# Side-chain swaps in a minibinder against a DUF4426 protein

The starting design is a 64-residue minibinder that lays its second strand along a strand of its target, a DUF4426 domain-containing protein from unclassified Candidatus Rokubacteria.

Target: MRWLLVSTLVGLAACAGPSRMVRPADFPFHATDHPFFDVHWRLERNAERVLAVGLVEAARQAGIAGVTLELRGVDSSGRVVSRSLGTTYGAPLLFLGETRPFTVRLRPAGQEQRFELRVWSFRWEFGKGGRDGGR

Starting binder: MKIYKYDVKVDIFDSNGDLLSKALLINESTKLLTKDQVKEKVYERFKFHLDEGSSFTIEVERLN

The predicted pose of the binder on its target:
């Protein structure tokens, strides 16, 4: 049995990064039916969990603080068999055109045929995060 | 000076009448307002920011 203590070679600390922005175009799914928001997302799935990962875009309204999304698992008959909620991360206020990331985790019931994502609720902070006129 | 706070919930419905989303607001005032007065203020904000064809309901609860 050898004992080899190889002193660290060059341990490069991964610095900082970035600011490489993830953008709406980076996602395959786009929901545009909400009056205030567009949602750009993908599904990540394994046997134990389902993740909806994406961006909420303040496409039509500013002054939004905190968006809650609902991920629903739907069976072959159209029945909702699983649900989970998740909230956006990052700075508390969205200006018009800004995005915020989210991850919604769901433990599948096992019968899901598809998954649906929607904006469940949001907080509107009048006079914050936007200019007069709230555009 | 007292600030009155009102928890406001707006349910937004699509053209089929299905619940699309909920907006949450805290409305603040230096005057004590009735629920109907708060609803009217919120209605004026929301009608200017929602597309035609959308419908909504407004519920108000004073917090303090």
């Amino acid at each position: 049995m050898r004992w080899l203590l190889v002193s660290t070679l060059v341990g490069l600390a991964a610095c900082a990064g970035p600011s490489r922005m993830v953008r709406p175009a980076d996602f395959p799914f786009h929901a545009t039916d909400h009056p205030f928001f567009d949602v750009h997302w993908r599904l990540e799935r394994n046997a134990e969990r389902v993740l909806a990962v994406g961006l909420v875009e303040a496409a039509r309204q500013a002054g939004i603080a905190g968006v809650t999304l609902e991920l629903r698992g739907v069976d072959s008959s159209g029945r909702v068999v699983s649900r989970s909620l998740g909230t956006t991360y990052g700075a508390p206020l969205l200006f018009l055109g800004e995005t915020r990331p989210f991850t919604v985790r769901l433990r599948p019931a096992g019968q899901e045929q598809r998954f649906e994502l929607r904006v469940w609720s949001f907080r509107w902070e009048f006079g914050k995060g936007g200019r007069d006129g709230g555009r | 000076m007292k600030i009155y706070k009102y928890d406001v919930k707006v349910d937004i419905f699509d053209s089929n009448g299905d619940l699309l989303s909920k907006a949450l607001l805290i409305n603040e005032s230096t005057k004590l307002l009735t629920k109907d007065q708060v609803k009217e203020k919120v209605y004026e904000r929301f009608k200017f920011h929602l597309d035609e064809g959308s419908s909504f309901t407004i519920e108000v609860e004073r917090l303090n």

Binder K22 and L24 form backbone hydrogen bonds with target W120, F122 and W124, while the binder's helix covers target P35, F36, W124 and F126. Every verdict on binding comes from a predicted interface score, and the structures too are computed, not measured. Each round is compared with the template, the best design so far.

## Round 1: S54->F

Problem: What does S54->F do in a binder loop?

Solution: It is predicted to stabilize the complex and joins the template. Serine has no steady partner, whereas phenylalanine reaches target P35, plausibly burying the proline's nonpolar ring.

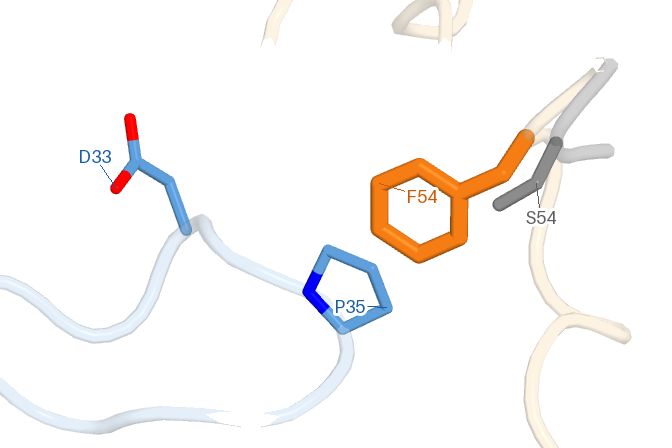
S54->F near target D33 and P35, with the old side chain gray, the new one orange and target residues blue. Only one of the repeated predictions is pictured each time, with dashes for its possible hydrogen bonds; only those that persist from model to model count as bonds in the text.

## Round 2: F46->A and E59->D

Problem: How do F46->A in the helix and E59->D in strand 3 fare?

Solution: The pair is predicted to be neutral, so the template stands. Binder F46 rests against target F36 and W124, while alanine only grazes W124. The pose shifts, perhaps compensating. Neither acid at position 59 holds a target contact.

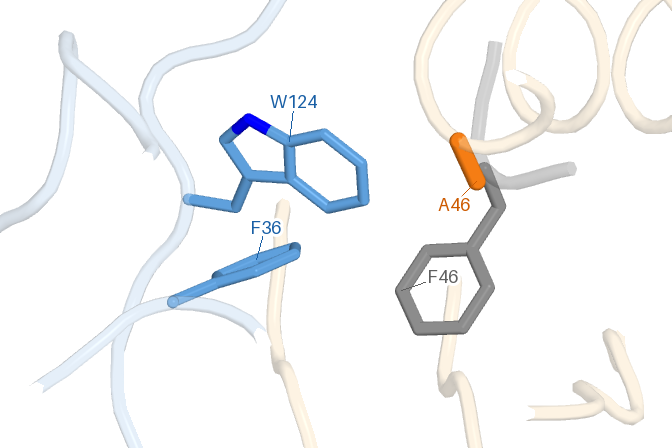
F46->A with target F36 and W124.

## Round 3: I26->N

Problem: Does the polar swap I26->N in strand 2 matter?

Solution: It is level by the score and is not kept. Both residues merely brush target R123, so there is probably little to lose.

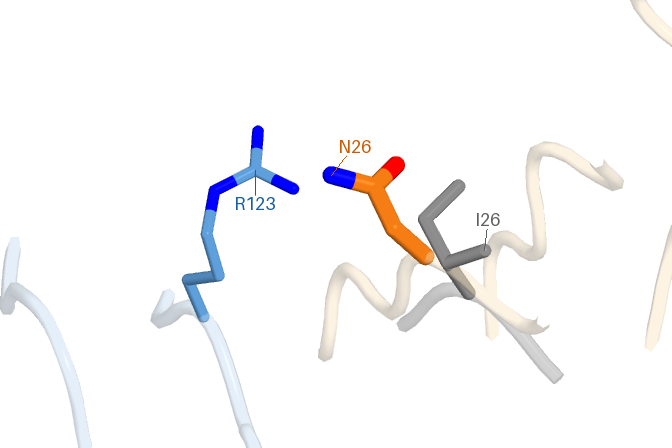
I26->N beside target R123.

## Round 4: L24->H and H49->N

Problem: What follows from L24->H in strand 2 with H49->N in the helix?

Solution: They are predicted to weaken binding and are dropped. Binder H24 keeps the backbone pairing but loses leucine's contact with target R123. Binder N49 stays against target F36 and adds a hydrogen bond to Q61. Binder S21 and K22 also lose contacts, and neither swap can be blamed alone.

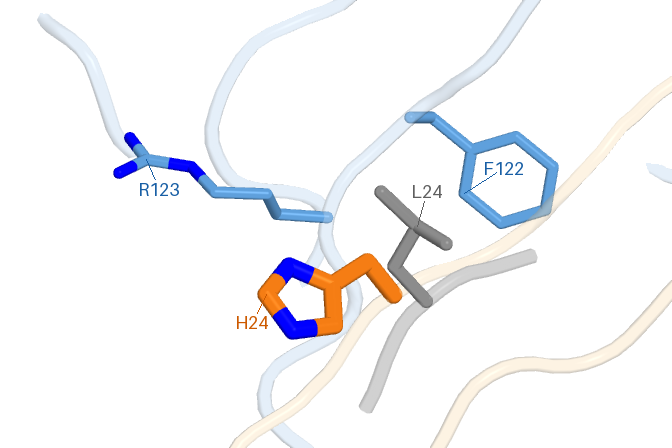
L24->H with target F122 and R123.

## Round 5: S21->T and K22->H

Problem: How does strand 2 respond to S21->T and K22->H?

Solution: The variant is far inferior by the score and is set aside. In the template, S21 hydrogen-bonds to target H34 and the V119 backbone, and K22 lies against target S121. Branching and a ring might crowd this stretch, but the variant cannot be placed reliably.

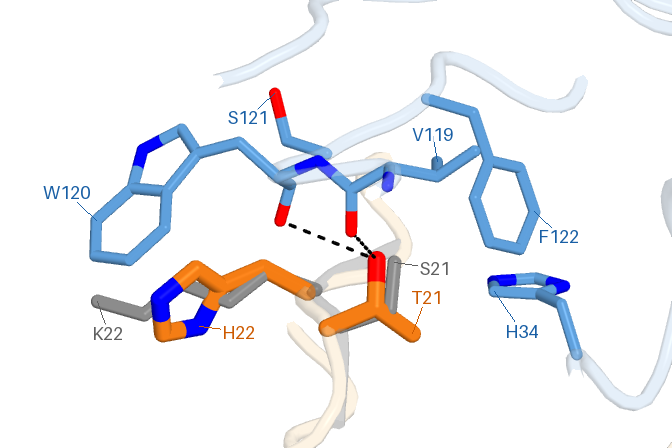
S21->T and K22->H with target H34, V119, W120, S121 and F122.

## Round 6: K22->Q and A23->G

Problem: What about K22->Q and A23->G in the same strand?

Solution: Predicted binding is about unchanged, and the template stays. Glutamine preserves the backbone bonds. Glycine gives up most of alanine's contact with target F122, possibly offset by binder V10 meeting target W124.

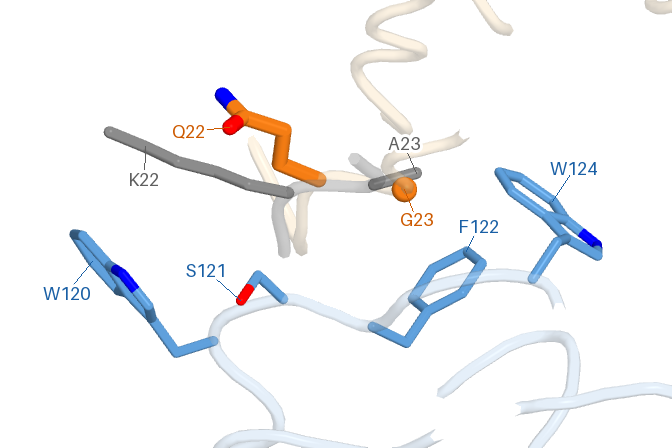
K22->Q and A23->G with target W120, S121, F122 and W124.

## Round 7: K22->N

Problem: What does K22->N do alone?

Solution: It is predicted to destabilize the complex, so lysine remains. The contacts do not explain why: asparagine keeps lysine's partners, and the accompanying losses at binder S21 also occur in neutral rounds. Asparagine's low strand propensity may contribute.

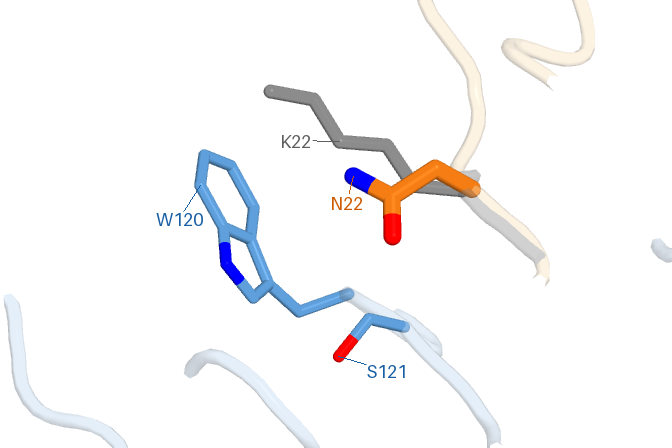
K22->N with target W120 and S121.

## Round 8: N27->Y and F46->A

Problem: What happens when N27->Y in strand 2 accompanies F46->A?

Solution: The pair is superior by the score and enters the template. Tyrosine settles against target F126, which asparagine hardly reaches. Binder A46 loses target F36, the pose shifts, and binder A23 gains target W124. Since F46->A also appears in a neutral pair, the aromatic contact is the likelier cause, though it is never tested alone.

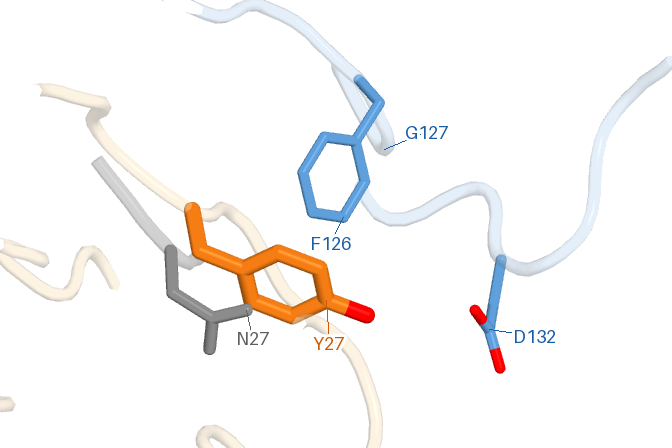
N27->Y with target F126, G127 and D132.

## Round 9: Y27->F and R45->M

Problem: How do the less polar Y27->F in strand 2 and R45->M in the helix perform?

Solution: They are predicted to be strongly deleterious and are discarded. Both positions still meet target F126, and M45 still meets target W124, but binder S21, A23 and V42 lose contacts. The hydroxyl or the positive charge may help seat the binder, but their effects cannot be separated.

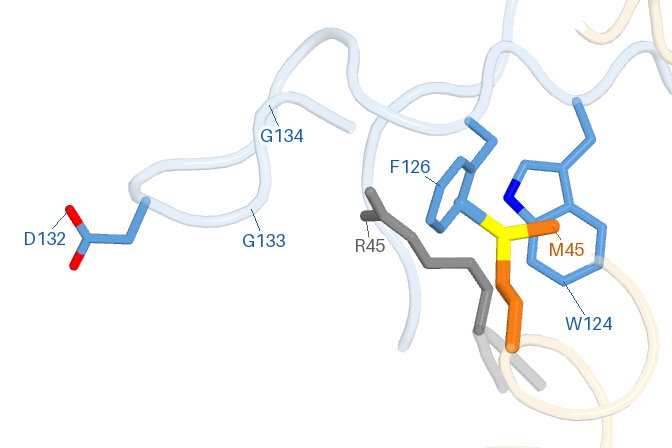
R45->M with target W124, F126, D132, G133 and G134.

## Round 10: S21->D and L25->G

Problem: What comes of S21->D and L25->G in strand 2?

Solution: These swaps are predicted to weaken binding greatly, leaving the template as it is. Binder S21 sits against target H34, V119 and W120, and binder L25 covers target W124 and F126. No dependable arrangement emerges for the variant. A buried charge, lost nonpolar cover or a floppier strand could each be responsible.

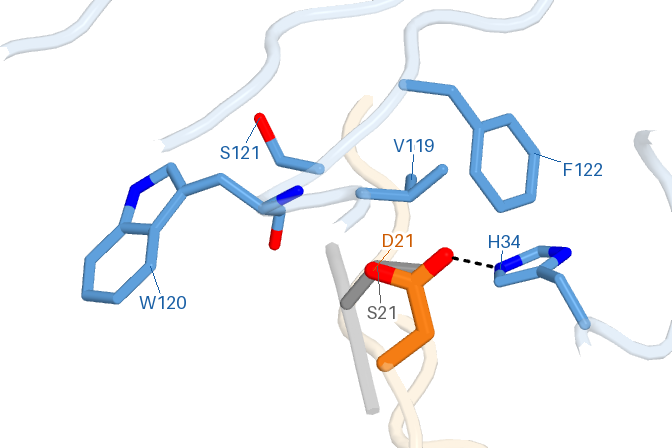
S21->D with target H34, V119, W120, S121 and F122.

## Round 11: L24->P and E28->R

Problem: What is the effect of L24->P and E28->R along strand 2?

Solution: Far inferior by the score, the pair is dropped, and its placement is uncertain. Proline lacks the amide hydrogen used in strand pairing, making it the natural suspect. However, binder E28's hydrogen bond to the backbone of target G129 may also be lost.

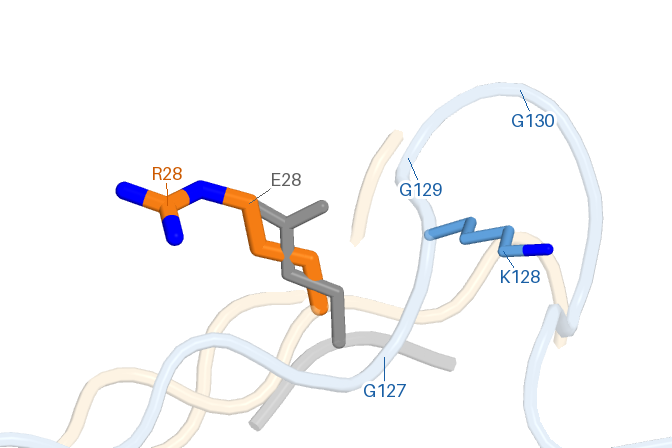
E28->R with target G127, K128, G129 and G130.

## Round 12: I12->T

Problem: How does strand 1 take I12->T?

Solution: The swap is predicted to destabilize the complex severely and is not kept. Isoleucine touches target P35 and F122, while the threonine variant finds no trustworthy fit. A smaller, polar side chain probably suits this nonpolar patch poorly, or unsettles the binder's fold.

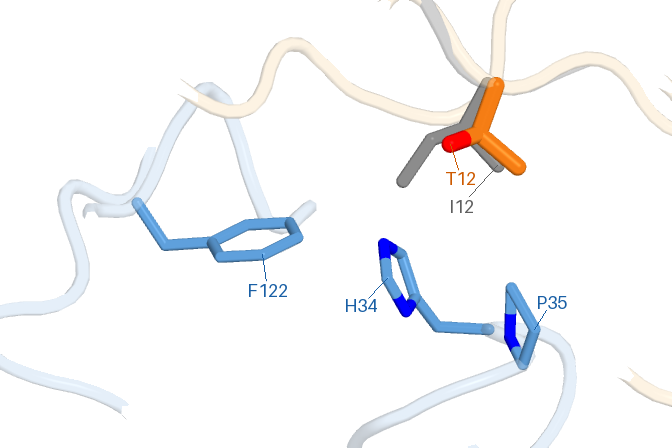
I12->T with target H34, P35 and F122.

## Round 13: E40->Q and H49->L

Problem: What do E40->Q and H49->L do in the helix?

Solution: Together they are predicted to strengthen binding greatly, and both join the template. Leucine keeps histidine's contact with target P35 but gives up its hydrogen bond there, along with F36 and R60. Binder F48 now meets target F36 and Q61. Improved nonpolar packing is plausible, although removing the charge at position 40 could matter even without a steady contact.

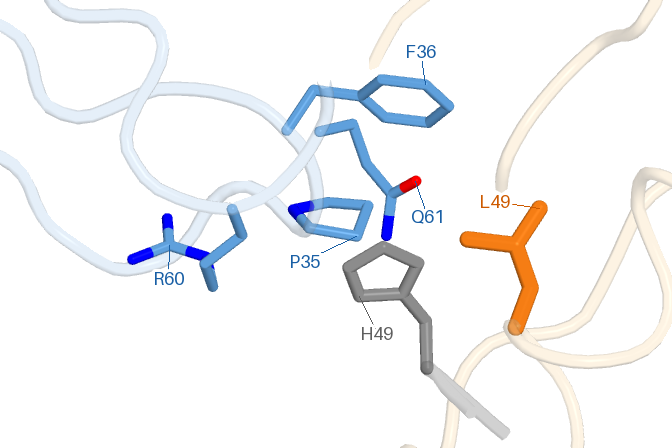
H49->L with target P35, F36, R60 and Q61.

## Round 14: K22->A

Problem: What does shortening a strand 2 side chain with K22->A do?

Solution: It is predicted to be neutral, and lysine stays. Alanine loses target S121 but retains the backbone bonds to W120 and F122, which apparently matter more.

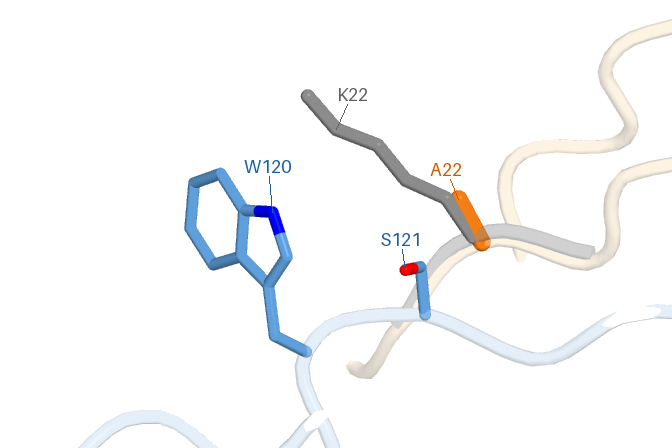
K22->A with target W120 and S121.

## Round 15: L24->E

Problem: How does adding a charge to strand 2 with L24->E fare?

Solution: The variant is comparable by the score and is not adopted. In this template, leucine contributes only backbone bonds to target F122 and W124, which glutamate also makes.

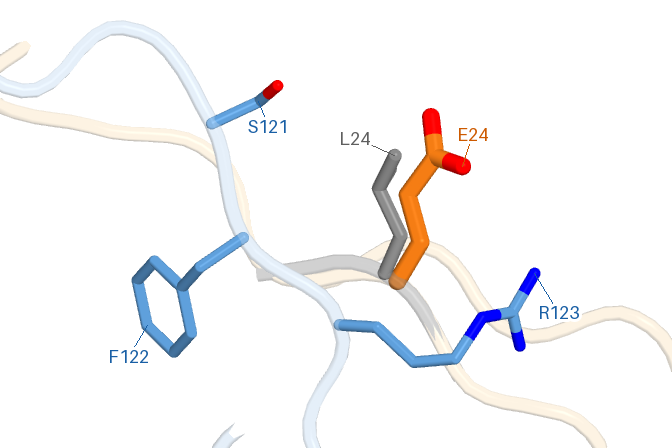
L24->E with target S121, F122 and R123.

## Round 16: L20->T

Problem: What does L20->T do at the start of strand 2?

Solution: It is predicted to be deleterious, so leucine remains. Leucine nestles against target H34 and P35, while threonine only skims R118 and V119, probably leaving those rings less covered.

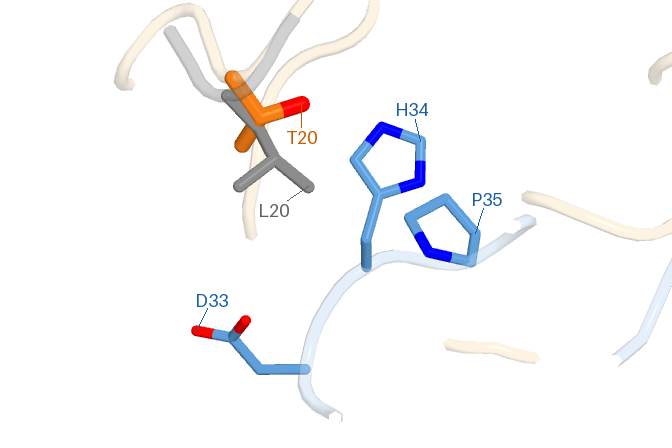
L20->T with target D33, H34 and P35.

## The resulting design

The best design carries N27->Y, E40->Q, F46->A, H49->L and S54->F. It is far superior to the start by the score, with a confidently predicted interface.

Final binder: MKIYKYDVKVDIFDSNGDLLSKALLIYESTKLLTKDQVKQKVYERAKFLLDEGFSFTIEVERLN

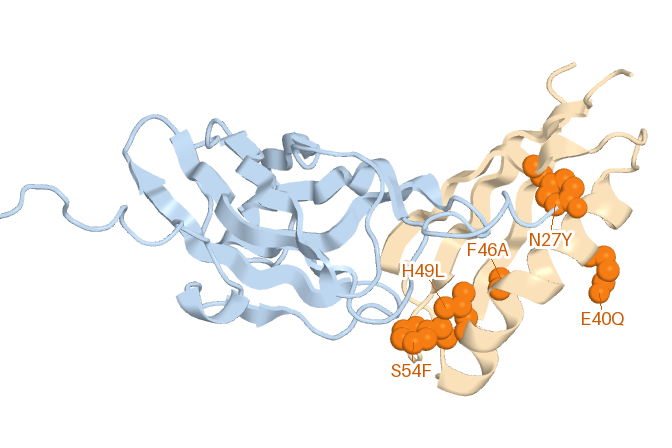
The whole final complex, with the target pale blue, the binder pale orange and side chains that differ from the start as orange spheres.

## What this target wants

The predictions favor a binder strand paired with target W120, F122 and W124 through the backbone of positions 22 and 24. Those side chains have some freedom: alanine is tolerated at 22 and glutamate at 24.

Around that strand, they favor nonpolar cover: binder I12 on target F122, binder L20, L49 and F54 around target P35, and binder L25 and the long chain of R45 over target W124 and F126. A small hydrogen-bonding serine at 21 and tyrosine at 27 also appear suitable, although the evidence for positions 21, 25, 27, 45 and 49 comes from paired swaps.

The predictions argue against threonine at 12 or 20 and asparagine at 22. With less certain attribution, they also disfavor proline at 24, glycine at 25, a branched or acidic residue at 21, and removing the Y27 hydroxyl together with the R45 charge.